# Building a binder along one strand edge of an LC3-like protein

The target is a microtubule-associated proteins 1A/1B light chain 3A-like protein from the mite Panonychus citri.

Target sequence: MDKQNFEFKRNLTFDERQKQSQSMRRLYSDKTPIIIEKYRSEKQLPIIDRNRYLVPQHLPCSKLVEIVRRRLTLHPSYALFLLAGGKSLVSNSKSVGQVAEQFRDPDGFLYIVYASQETFG

Starting binder, 69 residues: QPLPLQYTYSELKKLDKKGILVYPWEPDVDKNGKPVGRITELIQIDKNGKETPKPINYLIYLDEEQLQQ

Predicted starting complex, target first:
């Protein structure tokens, strides 16, 4: 439907991505490898300065939202949503590790998009 | 201030001994041309949720074999 085409997936083969995530998860076992990119239909938000993150498994998703908001230098009045698993909203009650258990890609990375709207129609 | 490039896996683990740091990383290559992740900023989240950015220059390994080289 409205499938995201991550720059990270375009630039690396599945085997390359899987090898990287497996190594990172073994070497940094308390963390989750994450890719964060702008939703393809998003028109109002800038491109984030880093799209590759290694984050503590226990980090609350609400804190991840704050980190992304700060890296985008967003005025507090701007809406920002993070989505995993296509249209799923990353909940403020879950940790990054819990989201990864549910939505981790077969290559081992957790893919997240950011947008100014919760859904795009 | 100069950023050391030669910081190793063990040095990063010491810095992040409680496993609380967020690593925004970008692609780079090591001295042998192998892919690594470069971290130029650590994001520390304290008990109050405050971020403490520190300019650094660490490499994260994207391949366990890099520890053997």

Structures and binding outcomes here are all computed from predicted interfaces; none has been measured.

## Strand 2, the last helix and the loop before strand 1

Round 1 pairs I45V, on strand 2, with E64D, at the start of helix 2. Now, when it comes to I45V/E64D, predicted binding to the target gets much worse. Before the edits, the binder's Ile45 packs against the target's Lys63, while Glu64 forms a salt bridge with the target's Arg26 and its backbone hydrogen-bonds to Ser23. The variant's placement on the target is too uncertain to read new contacts from. Both new side chains are shorter, so lost reach is a plausible reason, but the edits can't be separated. The starting design remains the working design.

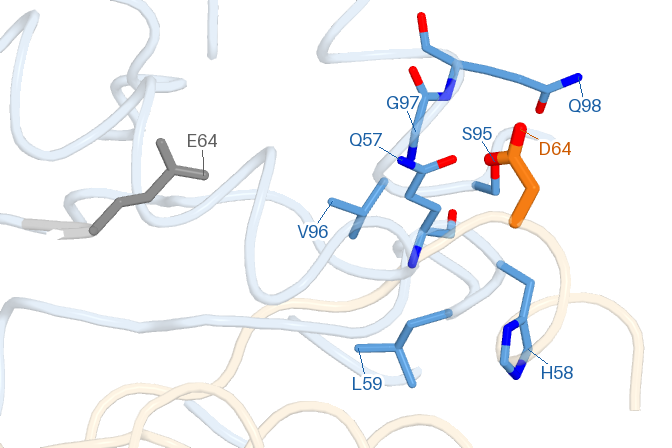
E64D, with the variant laid onto the earlier design's pose near the target's Gln57, His58 and Leu59; the old side chain is gray, the new one orange and the target's residues blue. Dashes in these pictures mark polar contacts in a single prediction; only those that persist from model to model count as bonds in the text.

Round 2 changes the loop ahead of strand 1 and a glycine on strand 2. Tagged I20M/G37L, the binder is now predicted to bind the target more readily. Ile20 rests on the target's His58; Met20 makes only light contact with Lys31 and Pro56. Gly37 touches nothing, whereas Leu37 covers the target's Gln20 and Met24. Nearby, the binder's Trp25 gains Phe8 and Gln20, though Glu26 loses its salt bridge with Arg50. The new greasy surface at 37 may be what helps. Both edits carry forward.

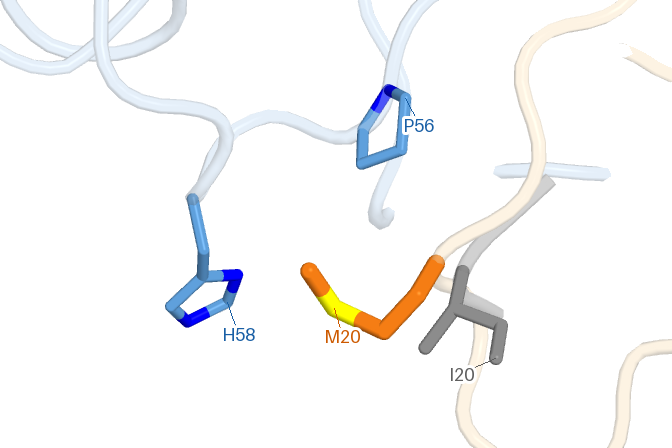
I20M beside the target's Pro56 and His58.

Round 3 trims two greasy side chains and one acid. Swap in I43V/L62T/E65D and the binder ends up a much weaker binder, the model predicts. Ile43 packs on the target's Ile67, but Val43 only grazes Arg71. Leu62 lies over Lys19 and Gln20; Thr62 shifts to Gln20 and Ser23. Position 65 has no steady contact either way. Less greasy surface at 43 and 62 could contribute, but their shares are unknown. The working design is unchanged.

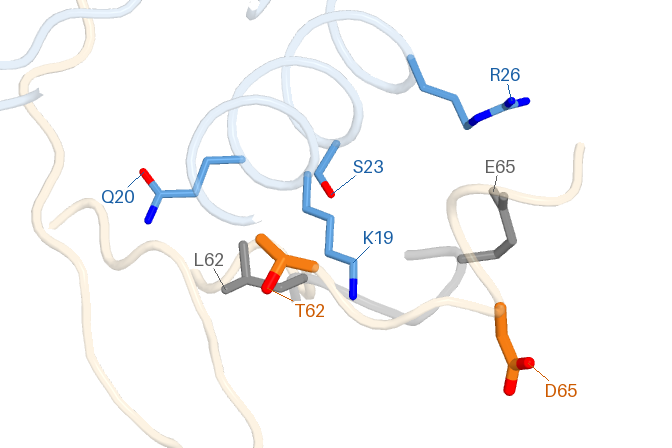
L62T and E65D near the target's Lys19, Gln20, Ser23 and Arg26.

## Strand 1 alongside the target's strand

Round 4 replaces a strand 1 proline and a strand 2 leucine. The P24I/L42F variant is predicted to bind more strongly. Pro24 packs on the target's Tyr53, and Ile24 reaches both Tyr53 and Arg50. Position 42 touches no target residue before or after. The binder's Glu26 regains its salt bridge with Arg50, while Val22 lets go of Tyr53 and Ile43 of Ile67. Ile24's wider greasy contact is a reasonable explanation, though Phe42 could help indirectly. Both edits join the working design.

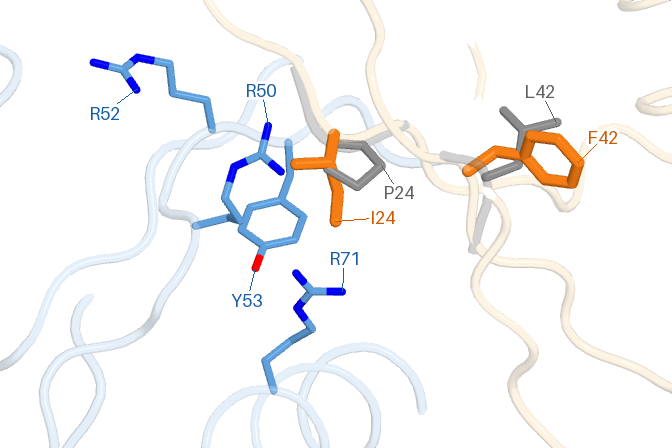
P24I and L42F, with the target's Arg50, Arg52, Tyr53 and Arg71.

Round 5 stays on the same strand. V22F/I24E is likely, relative to the working design, strongly detrimental to predicted binding. Val22 packs on the target's Val55 and Pro56; Phe22 adds Tyr53, Leu59 and Ile67. Glu24 keeps Arg50 and Tyr53 and forms salt bridges with Arg50 and Arg71. That looks like a gain on paper, so the contacts don't readily explain the drop. One possible cost is that Glu26 and Thr40 both lose their bonds to Arg50. The edits are dropped.

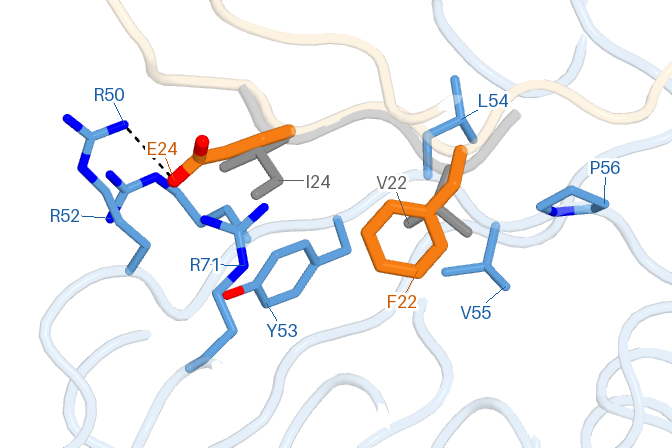
V22F and I24E among the target's Arg50, Tyr53, Val55, Pro56 and Arg71.

## Positions 37 and 60, facing the target's helix

Round 6 touches a loop glycine and two greasy positions. Versus the working design, the G19V/L37K/I60N variant is predicted to be a much weaker binder. Gly19 brushes the target's Asp30, Lys31, Pro56 and His58, but Val19 has no steady contact. Lys37 keeps Met24 and loses Gln20. Ile60 packs on Ser23, Leu27 and Tyr28; Asn60 reaches none of them. The binder's Leu62 also comes away from Lys19 and Gln20. Polar Asn60 is probably a poor match for Leu27. The working design stands.

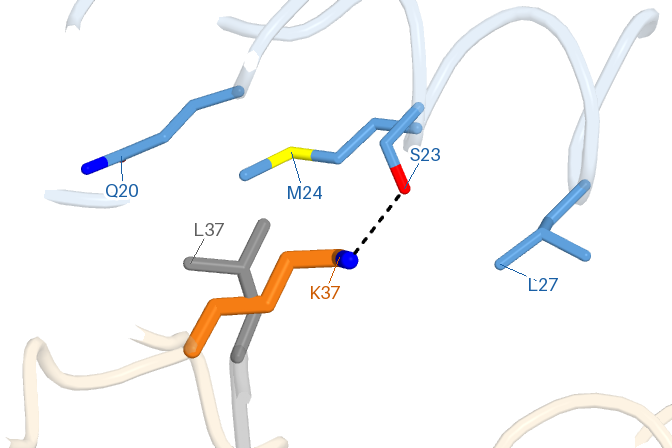
L37K near the target's Gln20, Ser23, Met24 and Leu27.

Round 7 returns to positions 37 and 60. Now, when it comes to L37R/I60Y, predicted binding to the target gets much worse. Arg37 still packs on the target's Met24 and hydrogen-bonds to Ser23, but gives up Gln20. Tyr60, bulkier than isoleucine, loses Ser23, Leu27 and Tyr28. Lys13 gains a hydrogen bond to the backbone of Leu27, evidently not enough to compensate. Tyr60 may simply be too large to settle where Ile60 did. Neither edit is kept.

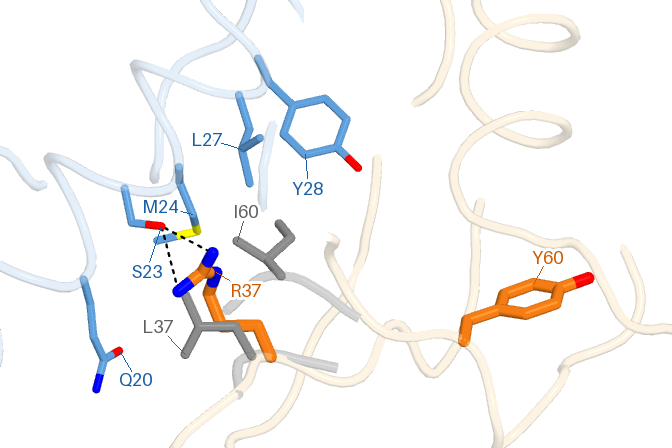
L37R and I60Y, with the target's Gln20, Ser23, Met24, Leu27 and Tyr28.

## Trp25 and its surroundings

Round 8 shortens a strand 1 tryptophan and makes position 37 polar. Tagged W25A/L37N, the binder is now predicted to bind the target less readily. Trp25 packs on the target's Phe8, Gln20, Met24, Arg52, Tyr53 and Phe109, and its side chain hydrogen-bonds to the backbone of Tyr53. Ala25 keeps only the backbone pairing with Arg52. Asn37 still packs on Met24 and hydrogen-bonds to Gln20 and Arg52. The lost aromatic surface is the likeliest cause, though Asn37 may share it. The working design holds.

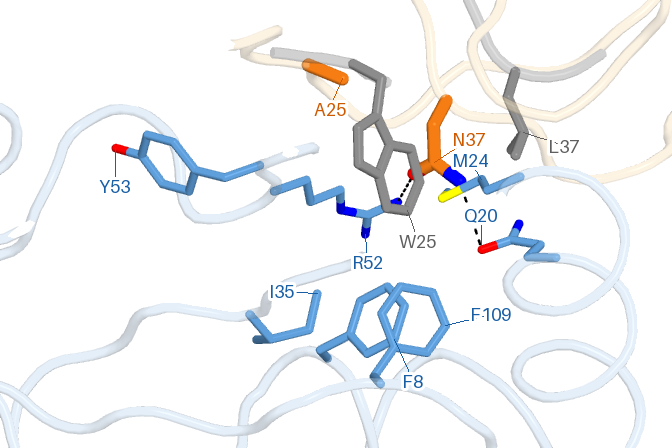
W25A and L37N beside the target's Phe8, Gln20, Met24, Arg52, Tyr53 and Phe109.

Round 9 spans strands 2, 3 and 4. Swap in L37Y/E51K/Y58H and the binder ends up a much weaker binder, the model predicts. Glu51 forms a salt bridge with the target's Arg70, hydrogen-bonds to the backbone of Ile67 and packs on Ile67, despite sitting near like-charged Glu66. Lys51 does none of this. Tyr37 keeps Met24 but not Gln20, and His58 is as loosely placed by Tyr28 as Tyr58 was. Reversing the charge opposite Arg70 is a likely part of the trouble. All three edits are discarded.

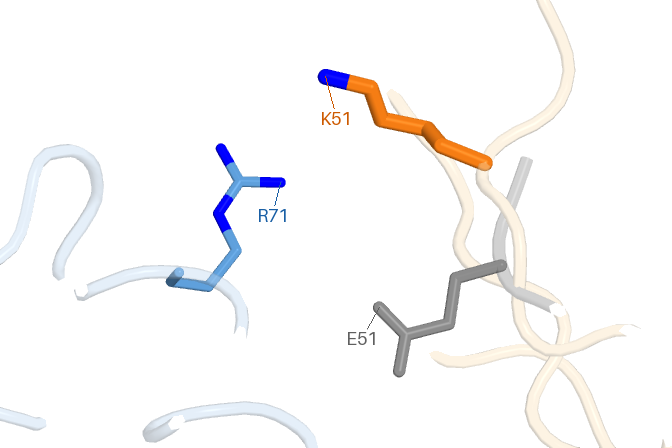
E51K near the target's Arg71, with the old binder laid onto the new pose.

Round 10 tests the tryptophan again, alongside position 58. The W25R/Y58M variant is predicted to bind much less strongly. Arg25 retains the backbone pairing with the target's Arg52 and packs on Met24 and Arg52, but loses Phe8, Gln20, Tyr53 and Phe109. Met58 makes only faint contact with Tyr28, much as Tyr58 did. Placing a positive charge near the target's Arg52 probably adds to the loss of aromatic packing. The working design continues.

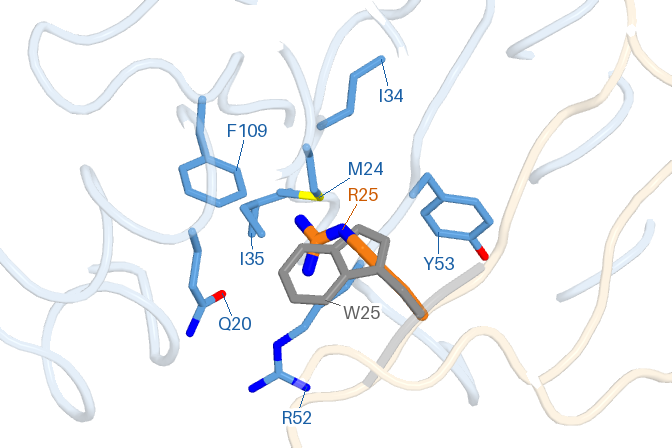
W25R among the target's Met24, Arg52, Tyr53 and Phe109.

## Charged partners along the strands

Round 11 removes two acids. D16S/E41G is likely, relative to the working design, neutral for predicted binding. Asp16 has a salt bridge with the target's Lys31, and Glu41 has one with Arg71; both vanish. Met20 meanwhile picks up Pro56 and Leu59. Perhaps these charge pairs contribute little, or the new packing offsets their loss. With no predicted gain, the edits are not adopted.

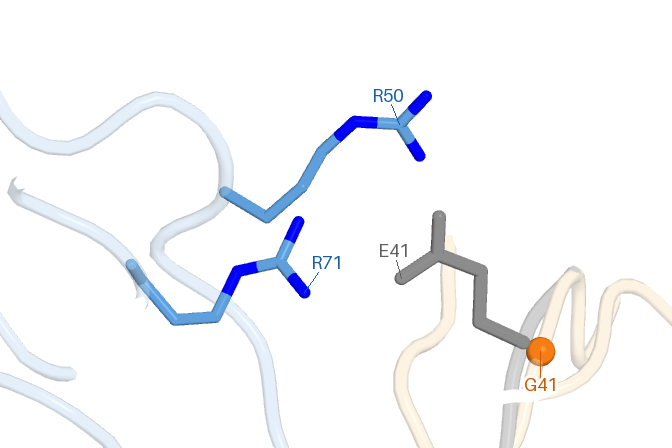
E41G near the target's Arg50 and Arg71.

Round 12 edits strand 1 twice and strand 2 once. Versus the working design, the Y23L/E26Q/I43F variant is predicted to be the weaker binder. Leu23 keeps the backbone pairing with the target's Leu54 and still packs on Tyr28 and Leu54, but drops Lys31. Uncharged Gln26 cannot replace Glu26's salt bridges with Arg50 and Arg52. Phe43 does pack on Ile67, where Ile43 only skimmed it. Losing the charge at 26 is one plausible cause. The working design stays put.

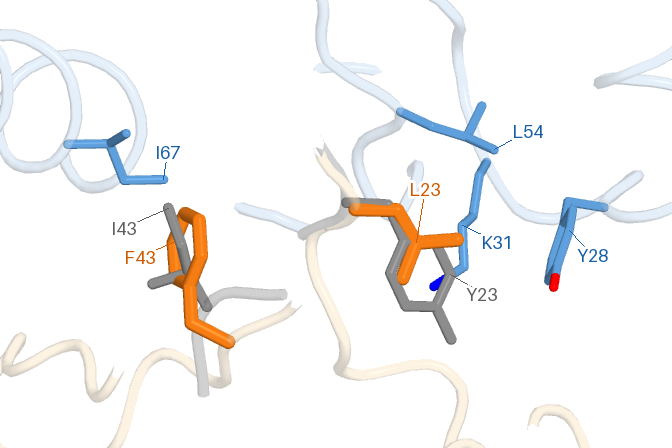
Y23L and I43F, with the target's Tyr28, Lys31, Leu54 and Ile67.

## Around the target's His58, Tyr28 and Lys63

Round 13 edits two loops and strand 4. Now, when it comes to L5K/M20Q/Y58F, predicted binding to the target gets better. Position 5 has no steady contact before or after. Met20 packs on the target's His58, while Gln20 only brushes Lys31, Pro56 and His58. Phe58 packs on Leu27 and Tyr28, which Tyr58 barely met, and the backbone of Gly19 gains a hydrogen bond to Lys31. Losing tyrosine's polar hydroxyl may suit this greasy spot. All three edits carry forward.

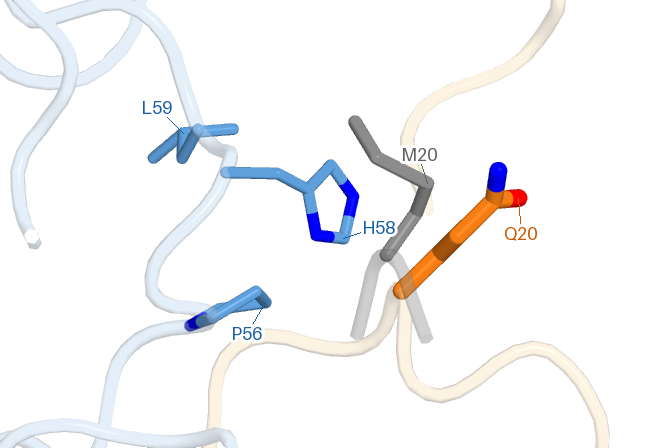
M20Q beside the target's Pro56, His58 and Leu59.

Round 14 makes three conservative changes. Tagged E41D/I45L/L62V, the binder is now predicted to bind the target far less readily. Asp41 loses the salt bridges with the target's Arg50 and Arg71. Leu45 moves from Lys63 to Ile67, and the backbone of Gly49 loses its hydrogen bond to Lys63. Val62 no longer reaches Lys19 or Gln20. Valine's smaller size could explain that last loss, but the round doesn't say which edit matters most. The working design is retained.

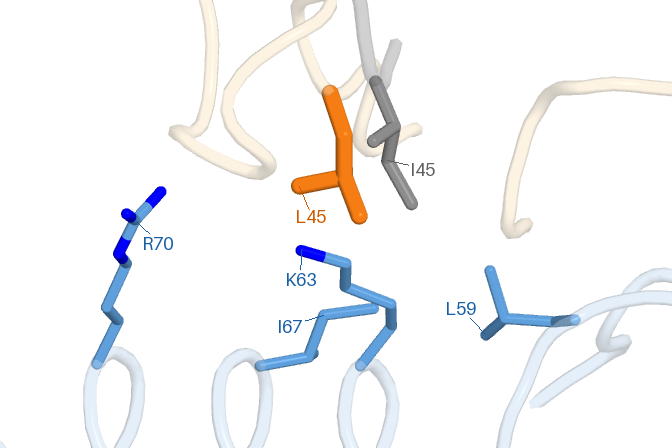
I45L near the target's Leu59, Lys63, Ile67 and Arg70.

## Tyr23, the loop glycine and the tail

Round 15 combines strands 1, 2 and 4. Swap in Y23D/L37V/I60N and the binder ends up a much weaker binder, the model predicts. Asp23 gains a salt bridge with the target's Lys31 and keeps its backbone pairing with Leu54, but loses Tyr28. Val37 still packs on Gln20 and Met24. Asn60 again touches nothing, giving up Ser23 and Leu27. Trading greasy or aromatic surface for polar groups at 23 and 60 is the likely problem. The edits are set aside.

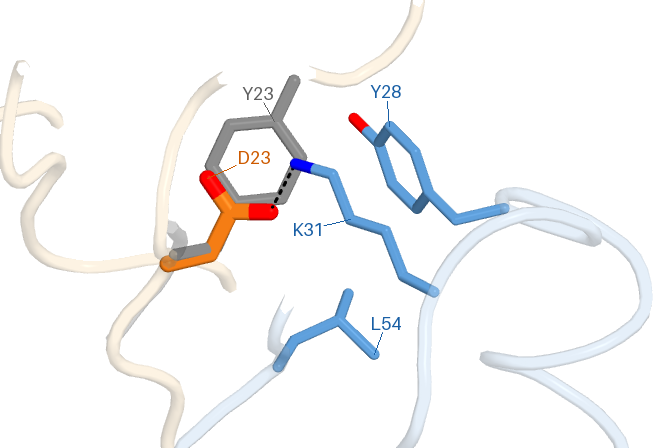
Y23D with the target's Tyr28, Lys31 and Leu54.

Round 16 revisits Gly19 and Leu37 and adds a charge on strand 2. The G19V/L37Y/Q44E variant is predicted to bind less strongly. Val19 loses the backbone hydrogen bond to the target's Lys31. Tyr37 keeps Met24 but not Gln20, and position 44 touches nothing either way. Glu41 also loses its salt bridge with Arg50. Bulk at 19 may disturb the loop, though Tyr37 could be equally responsible. The working design is unaltered.

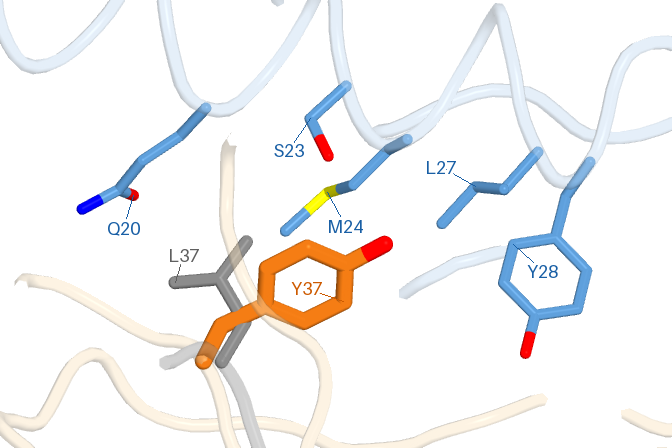
L37Y near the target's Gln20, Ser23, Met24, Leu27 and Tyr28.

Round 17 edits the loop before helix 2 and the last residue. D63S/Q69Y is likely, relative to the working design, neutral for predicted binding. Asp63 and Ser63 both touch the target's Lys19 only lightly, and position 69 has no steady contact in either form. With so little contact to change, a flat result is unsurprising. The edits are not taken up.

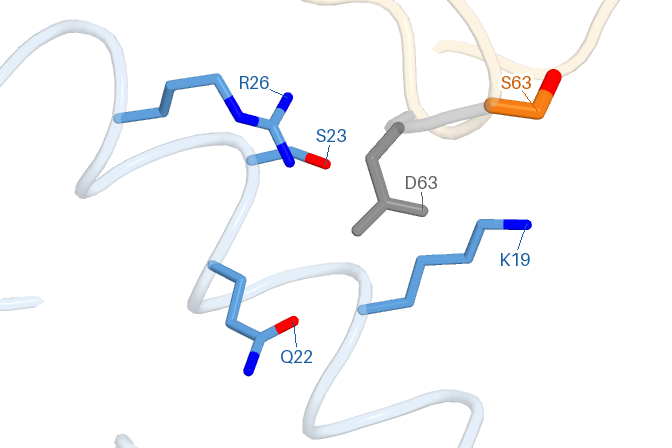
D63S near the target's Lys19, Ser23 and Arg26.

## The complete binder

The best design overall is the one from round 13, predicted to bind far better than the start. It carries L5K, I20Q, P24I, G37L, L42F and Y58F.

Final sequence: QPLPKQYTYSELKKLDKKGQLVYIWEPDVDKNGKPVLRITEFIQIDKNGKETPKPINFLIYLDEEQLQQ

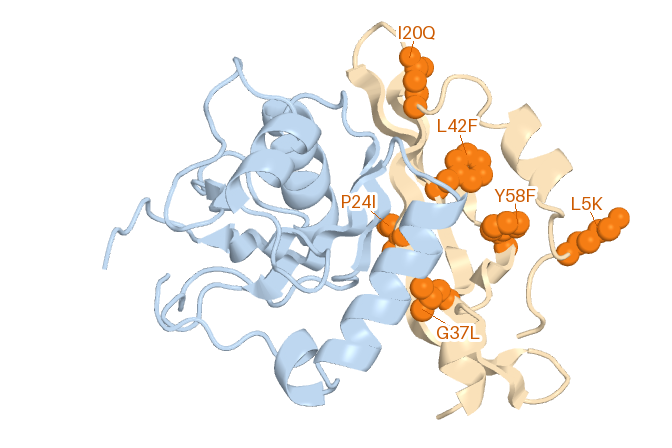
The whole final complex, with the target pale blue, the binder pale orange and the side chains that differ from the start shown as orange spheres.

## What this target wants from a binder

The predictions favor a strand that pairs with the target's Arg52 and Leu54, but pairing alone is not enough: it survives in several variants predicted to be weaker. Position 25 seems to want a large aromatic, since Ala and Arg both sit in losing rounds. Position 23 favors Tyr over Leu or Asp, and position 24 favors Ile, with Glu doubtful; these edits all had company, so the lessons are tentative.

Facing the target's helix, keep greasy side chains: Leu at 37 and 62, Ile at 60 and Phe at 58. Polar or bulkier replacements at 60 lose contact each time. At 37 the evidence is softer, because every replacement came with other edits and Val kept the same contacts. Ile45 also looks worth keeping, though its substitutes never appeared alone.

For charge, Glu51 opposite Arg70 looks valuable, and Lys there is best avoided. Glu26 and Glu64 are sensible to keep, with less certainty. Asp16 and Glu41 seem dispensable together, and Asp63 tolerates Ser. Position 20 accepts Met and then Gln in improving rounds, so firm packing on His58 seems unnecessary. Gly19 is safer left small.